# Substitutions in a minibinder directed at an archaeal 4VR domain

A methionine on a β-strand lies at the centre of the binding site, with other hydrophobic side chains beside it and charged residues around the edge. It belongs to the target, an archaeal 4-vinyl reductase (4VR) domain-containing protein, here paired with a helical minibinder of 76 residues. All structures and binding effects described below come from computation rather than measurement.

Target sequence: MRFVRISQPELDKIRKLYESVMSQASHGLFYREGTALGKIIVEMAREDRENFLGTASRLIKGRGWVDDIAFQKDSVIAKGSIETVDSATEPTCHRLRGIIHAVAEEAFDKKLICMEVLCKSTGHAYCEFNLGEMEEVEYVGSESADG

Starting binder: NNDKRLKKIAKALINIYAKLEEYPDDKEAQELKREIYSVPRLRKKVKASNYDPKLLKELFKKVKKLFKKFRKFKKR

This is the structural model for those sequences.
Amino acid sequence: MRFVRISQPELDKIRKLYESVMSQASHGLFYREGTALGKIIVEMAREDRENFLGTASRLIKGRGWVDDIAFQKDSVIAKGSIETVDSATEPTCHRLRGIIHAVAEEAFDKKLICMEVLCKSTGHAYCEFNLGEMEEVEYVGSESADG
Amino acid sequence: NNDKRLKKIAKALINIYAKLEEYPDDKEAQELKREIYSVPRLRKKVKASNYDPKLLKELFKKVKKLFKKFRKFKKR
């Protein structure tokens, strides 16, 4: 089996290239790439059914996407994501989001939405992703700040 | 209670986010998406402060404004 090695600076150049051509649409492509890679990780981790999330986490880390990753019911924490940049106004870990989404849907056996809510690129210490089920949007206004 | 209210906010925001992702080339959708990203930091501050009333009020103001803008966006 042959592999290629791509450094973090090279990944950043690829991101900038696609962003210059496609703007925000490139982020959707990166997410879809992540989903496809995540499905491969799901297939490999299924061989360890009793520790699916542990095996999937080791594979994500072993592939170099993160230094560490932890899946919880409604959130995922990732440290040292290769997709972080020095400074950004929005989360940047679009491929990792796709990987997480595919793994989480398998692990929790339901359709989910995955959103990066905190990112090292935007000044947070790590990256945090929220998981949620597809629902109709409800008005979430408060009539009082007191409970 | 306050924990339930924050969870409802997180749930609503992730669904708005998913809808807005359907419009990658729409300027209004992208602006609204950028506003959504400011809420998680404020949510975290509220929780860390043990639900400081001033921060909680600021959070609900921001979310209310976001929902109003989203409803407007959907009507287009």

Initially, binder helices 1 and 2 surround target M115 with I14, Y17, I36 and Y37. Binder K11, E21, R34 and K44 form salt bridges with target E135, R97, E90 and E128, respectively, while helix 3 rests against target Y139. Each mutant is made from, and compared with, the working design, meaning the best design up to that point.

## D25->F

There is reason to expect that D25->F strengthens binding. The aspartate, in a binder loop, only grazes target A25, whereas phenylalanine packs against it. A nonpolar ring probably suits the alanine's methyl group better than a carboxylate does. The substitution is carried forward.

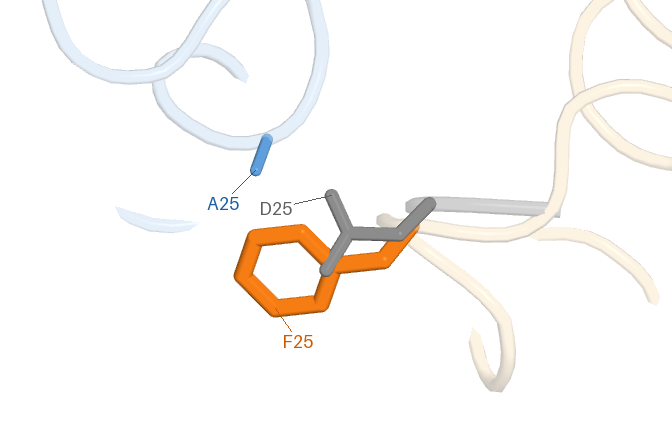
D25->F beside target A25, with the old side chain in gray, the new one in orange and the target in blue. These views use one predicted model apiece and draw its polar contacts as dashes; the description keeps to bonds found in a majority of the models.

## A10->M and K44->M

With A10->M and K44->M, predicted recognition of the target is far poorer than in the working design. A10, in helix 1, has no stable partner, but K44, in helix 2, lies against target L118 and hydrogen-bonds to Y126. Methionine lacks lysine's charged tip, which may matter, although the mutant cannot be placed reliably on the target. Neither change is kept.

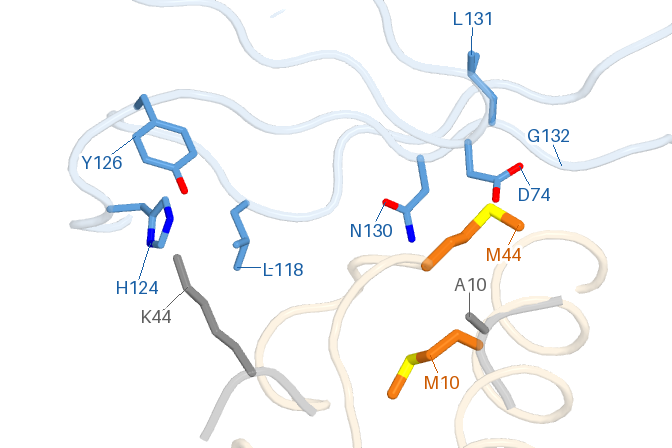
K44->M and A10->M laid onto the earlier pose, near target L118, Y126 and N130.

## R41->E and K44->M

With R41->E and K44->M included, the binder is expected to fall far short of the working design. R41, in helix 2, hydrogen-bonds to target T122 beforehand; afterwards no dependable complex emerges. Suspicion falls on K44->M, shared with the previous mutant, but it has not been isolated. The pair is discarded.

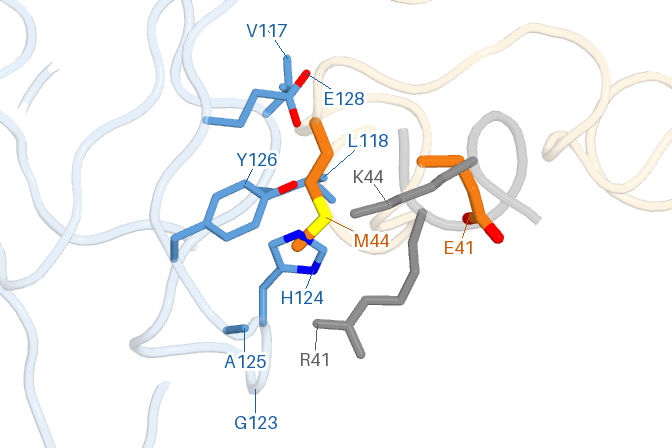
K44->M and R41->E superimposed on the earlier pose, with target L118, H124, Y126 and E128.

## I14->M, R43->Y and F67->L

For I14->M, R43->Y and F67->L, computed affinity is diminished. In helix 1, M14 keeps most of the isoleucine's neighbours but loses target M115. Y43 gives up a faint contact with target N130, and L67, in helix 3, no longer reaches target Y139. Binder K33 also approaches the like-charged target R97. Thinner packing and repulsion could both contribute, and the working design stands.

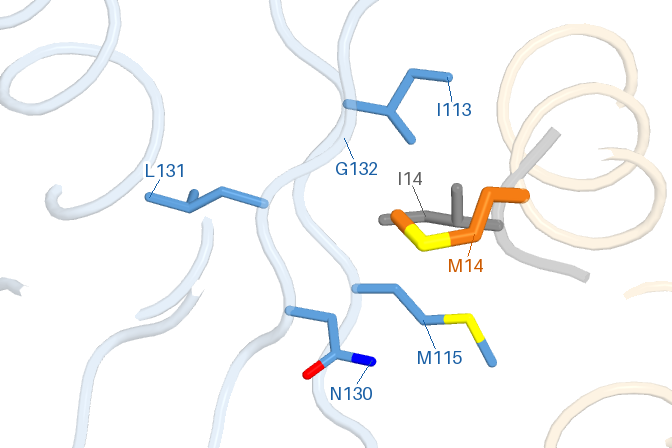
I14->M among target I113, M115, N130, L131 and G132.

## F25->Y, R41->L and F67->L

The mutant carrying F25->Y, R41->L and F67->L is modelled as about as good a binder as the working design. Y25 still covers target A25, and L41 trades hydrogen bonding to target T122 for packing against H124. Binder L67 loses target Y139, and K44 its bond to target Y126. These changes may be minor or may cancel, and none is adopted.

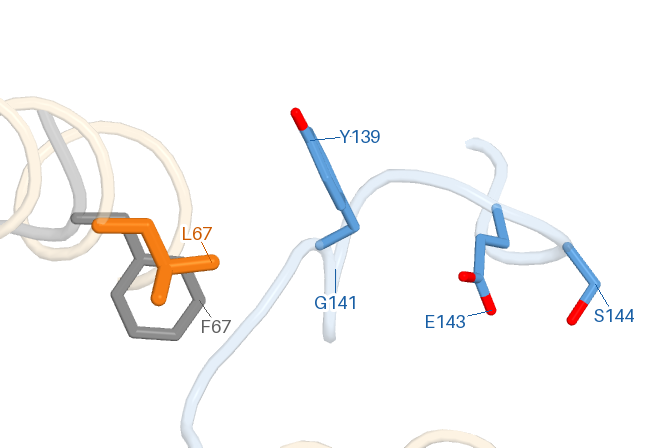
F67->L near target Y139 and G141.

## R5->K, I36->L and R41->E

The binder with R5->K, I36->L and R41->E is predicted to bind more avidly than the working design. K5 brushes the target's C-terminal tail, L36 preserves the contact with target M115, and E41 leaves target T122 to lie against H124. Binder F60 also gains target A145. All three substitutions are carried forward, with the credit undivided. Since E41 is tolerated here, K44->M becomes the likelier cause of their earlier joint loss.

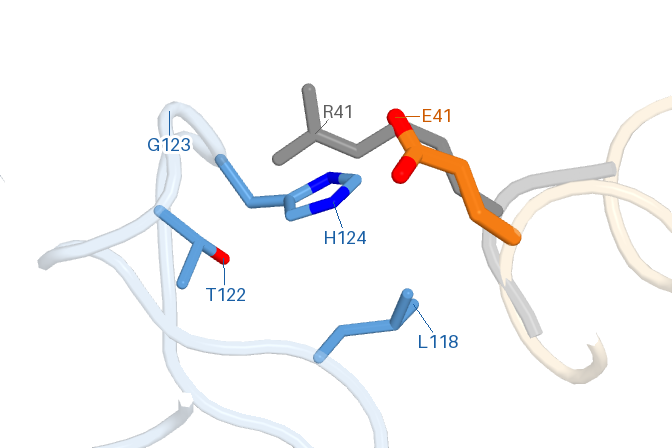
R41->E beside target L118, T122 and H124.

## N15->L, E21->D and L36->H

There is reason to expect much weaker binding from N15->L, E21->D and L36->H. In the working design, N15 hydrogen-bonds to the backbone of target E135, E21 pairs with target R97, and L36 touches target M115. Leucine cannot form that hydrogen bond, aspartate has a shorter reach, and histidine brings polarity to a nonpolar contact. Without a trustworthy model of the complex these remain conjectures. The mutant is dropped.

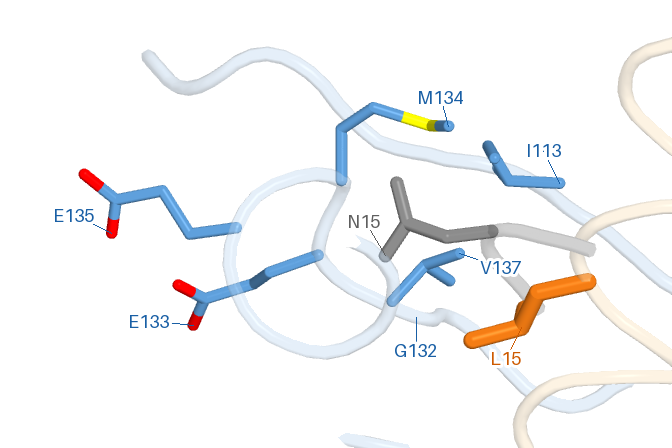
N15->L with target I113, E133, M134 and E135.

## A12->M and I14->L

In the mutant with A12->M and I14->L, predicted recognition improves. Both sit in helix 1. Where alanine scarcely reaches target V137, M12 packs against E138. L14 holds target I113, M115 and N130 while releasing L131 and G132, and binder K8 and I9 gain target V140. Broader contact with the target's C-terminal segment may explain the gain. Both substitutions join the working design.

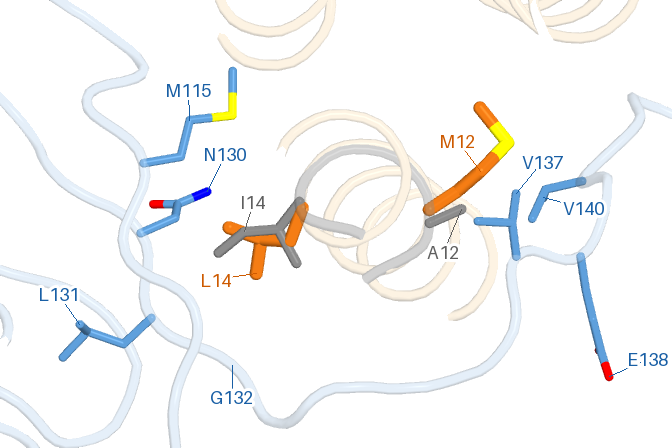
I14->L and A12->M with target M115, N130, V137 and E138.

## K5->R and F60->D

With K5->R and F60->D, the binder is expected to track the working design closely. R5 loses the lysine's hydrogen bond to the backbone of target S142, and D60, in helix 3, only skims target G141 and S142, which the ring had covered. Binder M12 and F67 gain packing nearby, so contacts along this tail seem exchangeable. The working design is unchanged.

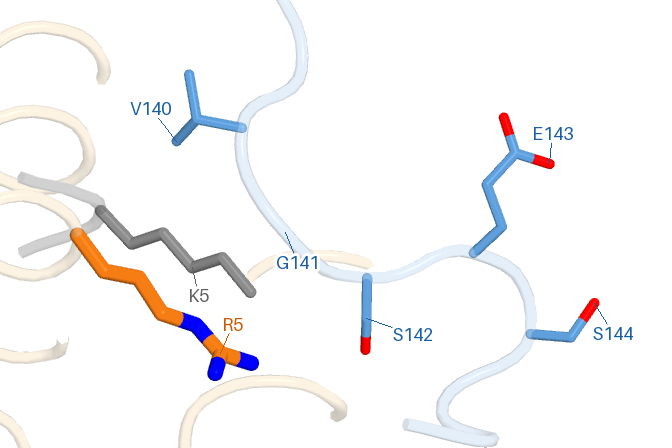
K5->R beside target V140 through S144.

## K8->R and Y17->V

Computed affinity declines with K8->R and Y17->V. R8 meets target V140 just as lysine does. V17, in helix 1, still touches target M115 but loses the tyrosine's hydrogen bond to R97, and binder R34 and L36 lose packing against target E90 and M115, respectively. A short, branched side chain may fill this space poorly, though its effect is not isolated. Neither is retained.

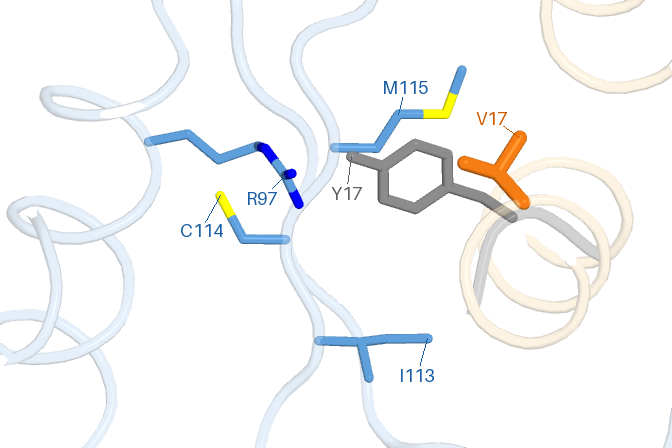
Y17->V with target R97, I113 and M115.

## L14->A, K44->N and F67->L

The mutant combining L14->A, K44->N and F67->L is modelled as a far worse binder. It shrinks side chains on every helix: those facing the target's M115 patch, its L118, and its V137 and Y139. No convincing bound arrangement is found, so lost packing is only a plausible explanation. The mutant is set aside.

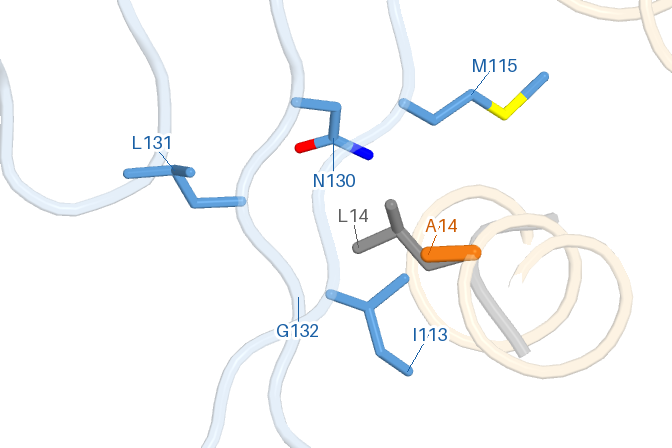
L14->A facing target I113, M115 and N130.

## P40->Y and F60->N

The binder with P40->Y and F60->N is predicted to bind much less avidly. In helix 2, Y40 keeps the proline's contact with target V117 and adds a hydrogen bond to N130, while N60 loses hold of the target's tail. These contacts do not readily explain so large a drop, especially as the mutant with D60 shed similar packing harmlessly. Neither change is kept.

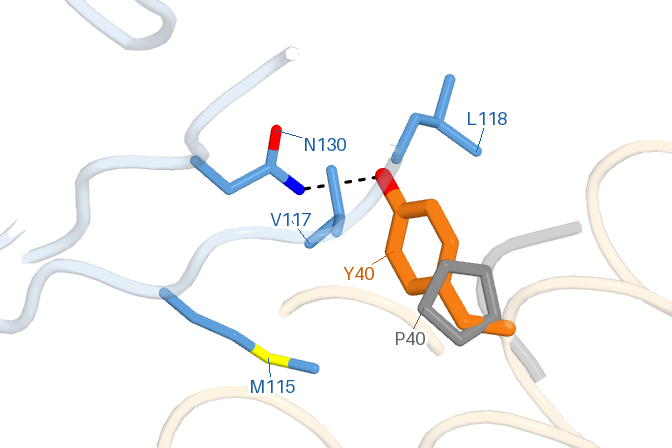
P40->Y near target V117, L118 and N130.

## Y17->F

There is reason to expect that Y17->F leaves binding about as strong as before. Removing the hydroxyl ends the hydrogen bond to target R97, but the ring now packs against that arginine as well as M115. The ring therefore appears to matter more than the hydrogen bond. The working design keeps its tyrosine.

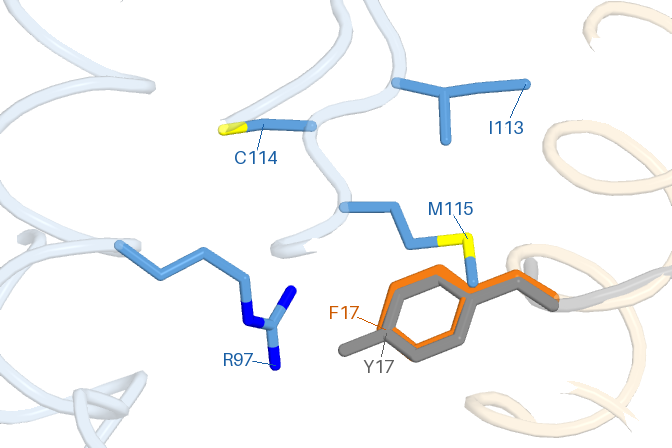
Y17->F beside target R97 and M115.

## K44->R and F67->Y

With K44->R and F67->Y, predicted recognition is poorer. R44 hydrogen-bonds to target H124 but gives up the lysine's packing against L118. Y67 retains target V137 and Y139, while binder F60 loses target S142. Position 44 shows the clearer change, suggesting that positive charge alone is not enough there. Both substitutions are discarded.

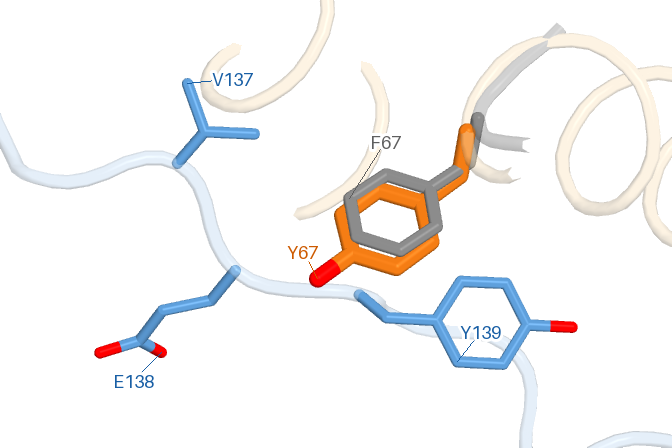
F67->Y with target V137, E138 and Y139.

## Y37->S and K44->Q

When Y37->S and K44->Q are included, the binder is expected to underperform the working design. Y37, in helix 2, spans target E90, P91 and M115, whereas serine hardly reaches the E90 loop and misses M115. Q44 maintains the contact with target L118 but has no charge. The missing ring is a likely contributor, and the pair is not adopted.

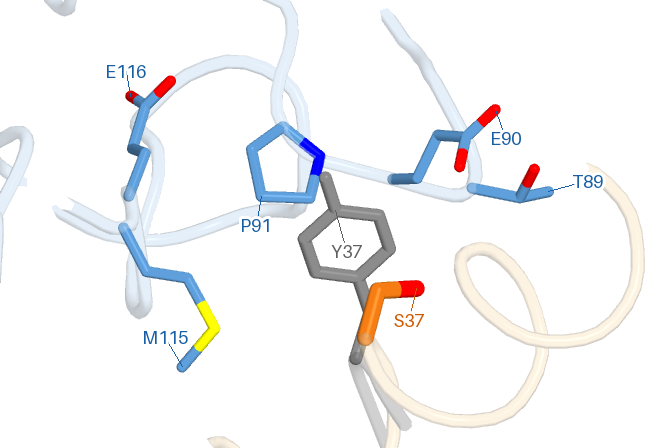
Y37->S near target E90, P91 and M115.

## A10->M and Y17->F

Computed affinity improves with A10->M and Y17->F. F17 again lies against target R97 and M115. Because Y17->F alone is neutral in the same background, the gain points to A10->M, by itself or together with F17. Yet M10 only grazes target V117 and N130, little more than alanine does, so its effect may be indirect: binder L13 gains target M115, N15 gains target I113, and E41 hydrogen-bonds to target T122, although binder L36 leaves M115. Both substitutions are carried forward.

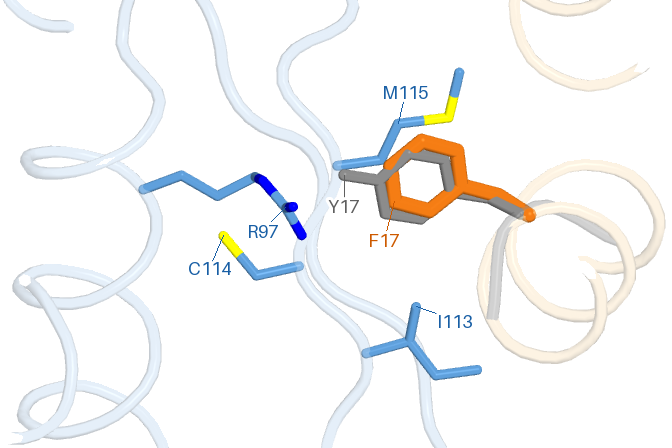
Y17->F with target R97, I113, C114 and M115.

## F17->D, R34->S and K44->R

The mutant with F17->D, R34->S and K44->R is modelled as a far worse binder. D17 loses the ring's packing against target R97 and forms no salt bridge in return. S34, in helix 2, replaces packing against target E90 with hydrogen bonds to target Q24 and E90, and R44 keeps target L118 but loses H124. The new polar contacts apparently cannot repay the lost packing. The working design stands.

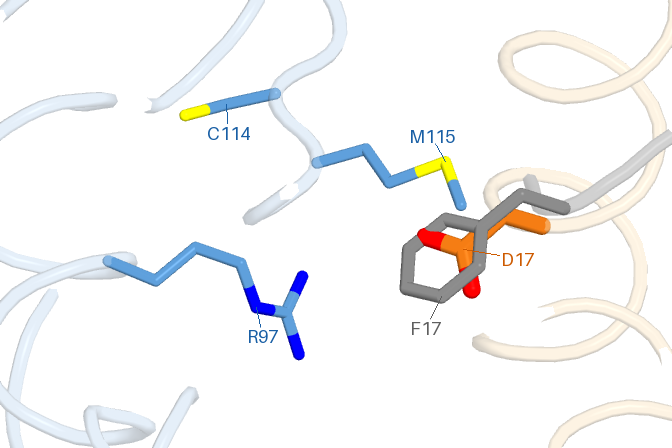
F17->D beside target R97, C114 and M115.

## Y37->I and R43->Y

The binder with Y37->I and R43->Y is predicted to bind far less avidly. I37 retains target P91 but loses E90 and M115, and Y43 finds no lasting partner where arginine had faint ones. Binder L13 also leaves target M115. Hydrophobicity without the tyrosine's reach seems insufficient at position 37, though Y43 may share the blame. Neither is retained.

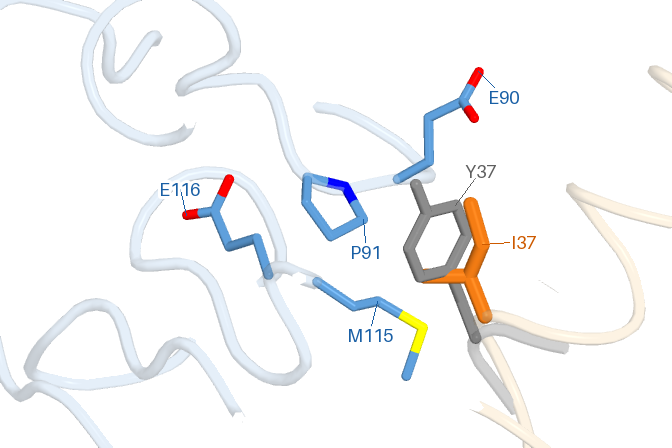
Y37->I with target E90, P91 and M115.

## F17->I, R34->T and K44->D

There is reason to expect that F17->I, R34->T and K44->D greatly weaken binding. I17 keeps target M115 but loses R97, while T34 stays against target E90 and hydrogen-bonds to it. D44 still bonds to target H124, but abandons L118 and brings a negative charge close to E128. Binder L14 and N15 also lose target I113. Repulsion and a looser core probably combine, and the mutant is dropped.

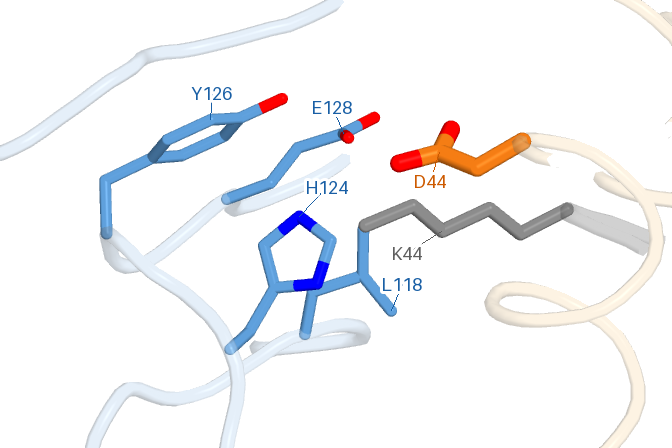
K44->D among target L118, H124, Y126 and E128.

## The final design and its interface

The best design overall carries R5->K, A10->M, A12->M, I14->L, Y17->F, D25->F, I36->L and R41->E. It is predicted to bind far better than the starting design, and its interface is modelled with confidence.

Final sequence: NNDKKLKKIMKMLLNIFAKLEEYPFDKEAQELKRELYSVPELRKKVKASNYDPKLLKELFKKVKKLFKKFRKFKKR

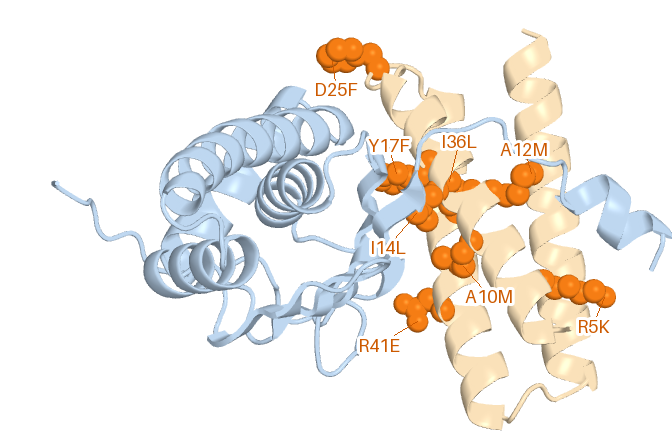
The whole final complex, with the target in pale blue, the binder in pale orange and the side chains that differ from the start as orange spheres.

Because most substitutions occur in groups, preferences at single positions are largely inferences. The predictions favor a hydrophobic cover over target I113 and M115, supplied by binder L13, L14, F17, A18 and Y37. Aromatic rings appear best at positions 17 and 37, where they link target M115 to R97 and to the E90 loop, respectively. Phenylalanine and tyrosine both serve at binder position 17, and also at 25, opposite target A25. Methionines at binder positions 10 and 12 accompany further gains.

Around this core, the favored design pairs binder K11 with target E135 and binder E21 with target R97, and rests R34 against target E90. Along helix 2 it keeps a compact P40 against target V117, E41 bonded to target T122 and H124, and K44 across target L118 and H124. Lysine, with its long nonpolar stem and charged tip, is the safest choice at position 44, since every mutant replacing it fares worse, though none replaces it alone. Contacts with the end of the target's tail look more negotiable.

The predictions argue against small or branched replacements for the rings at binder positions 17 and 37, against tyrosine at 40 or 43, and against an acidic residue at 44, next to target E128.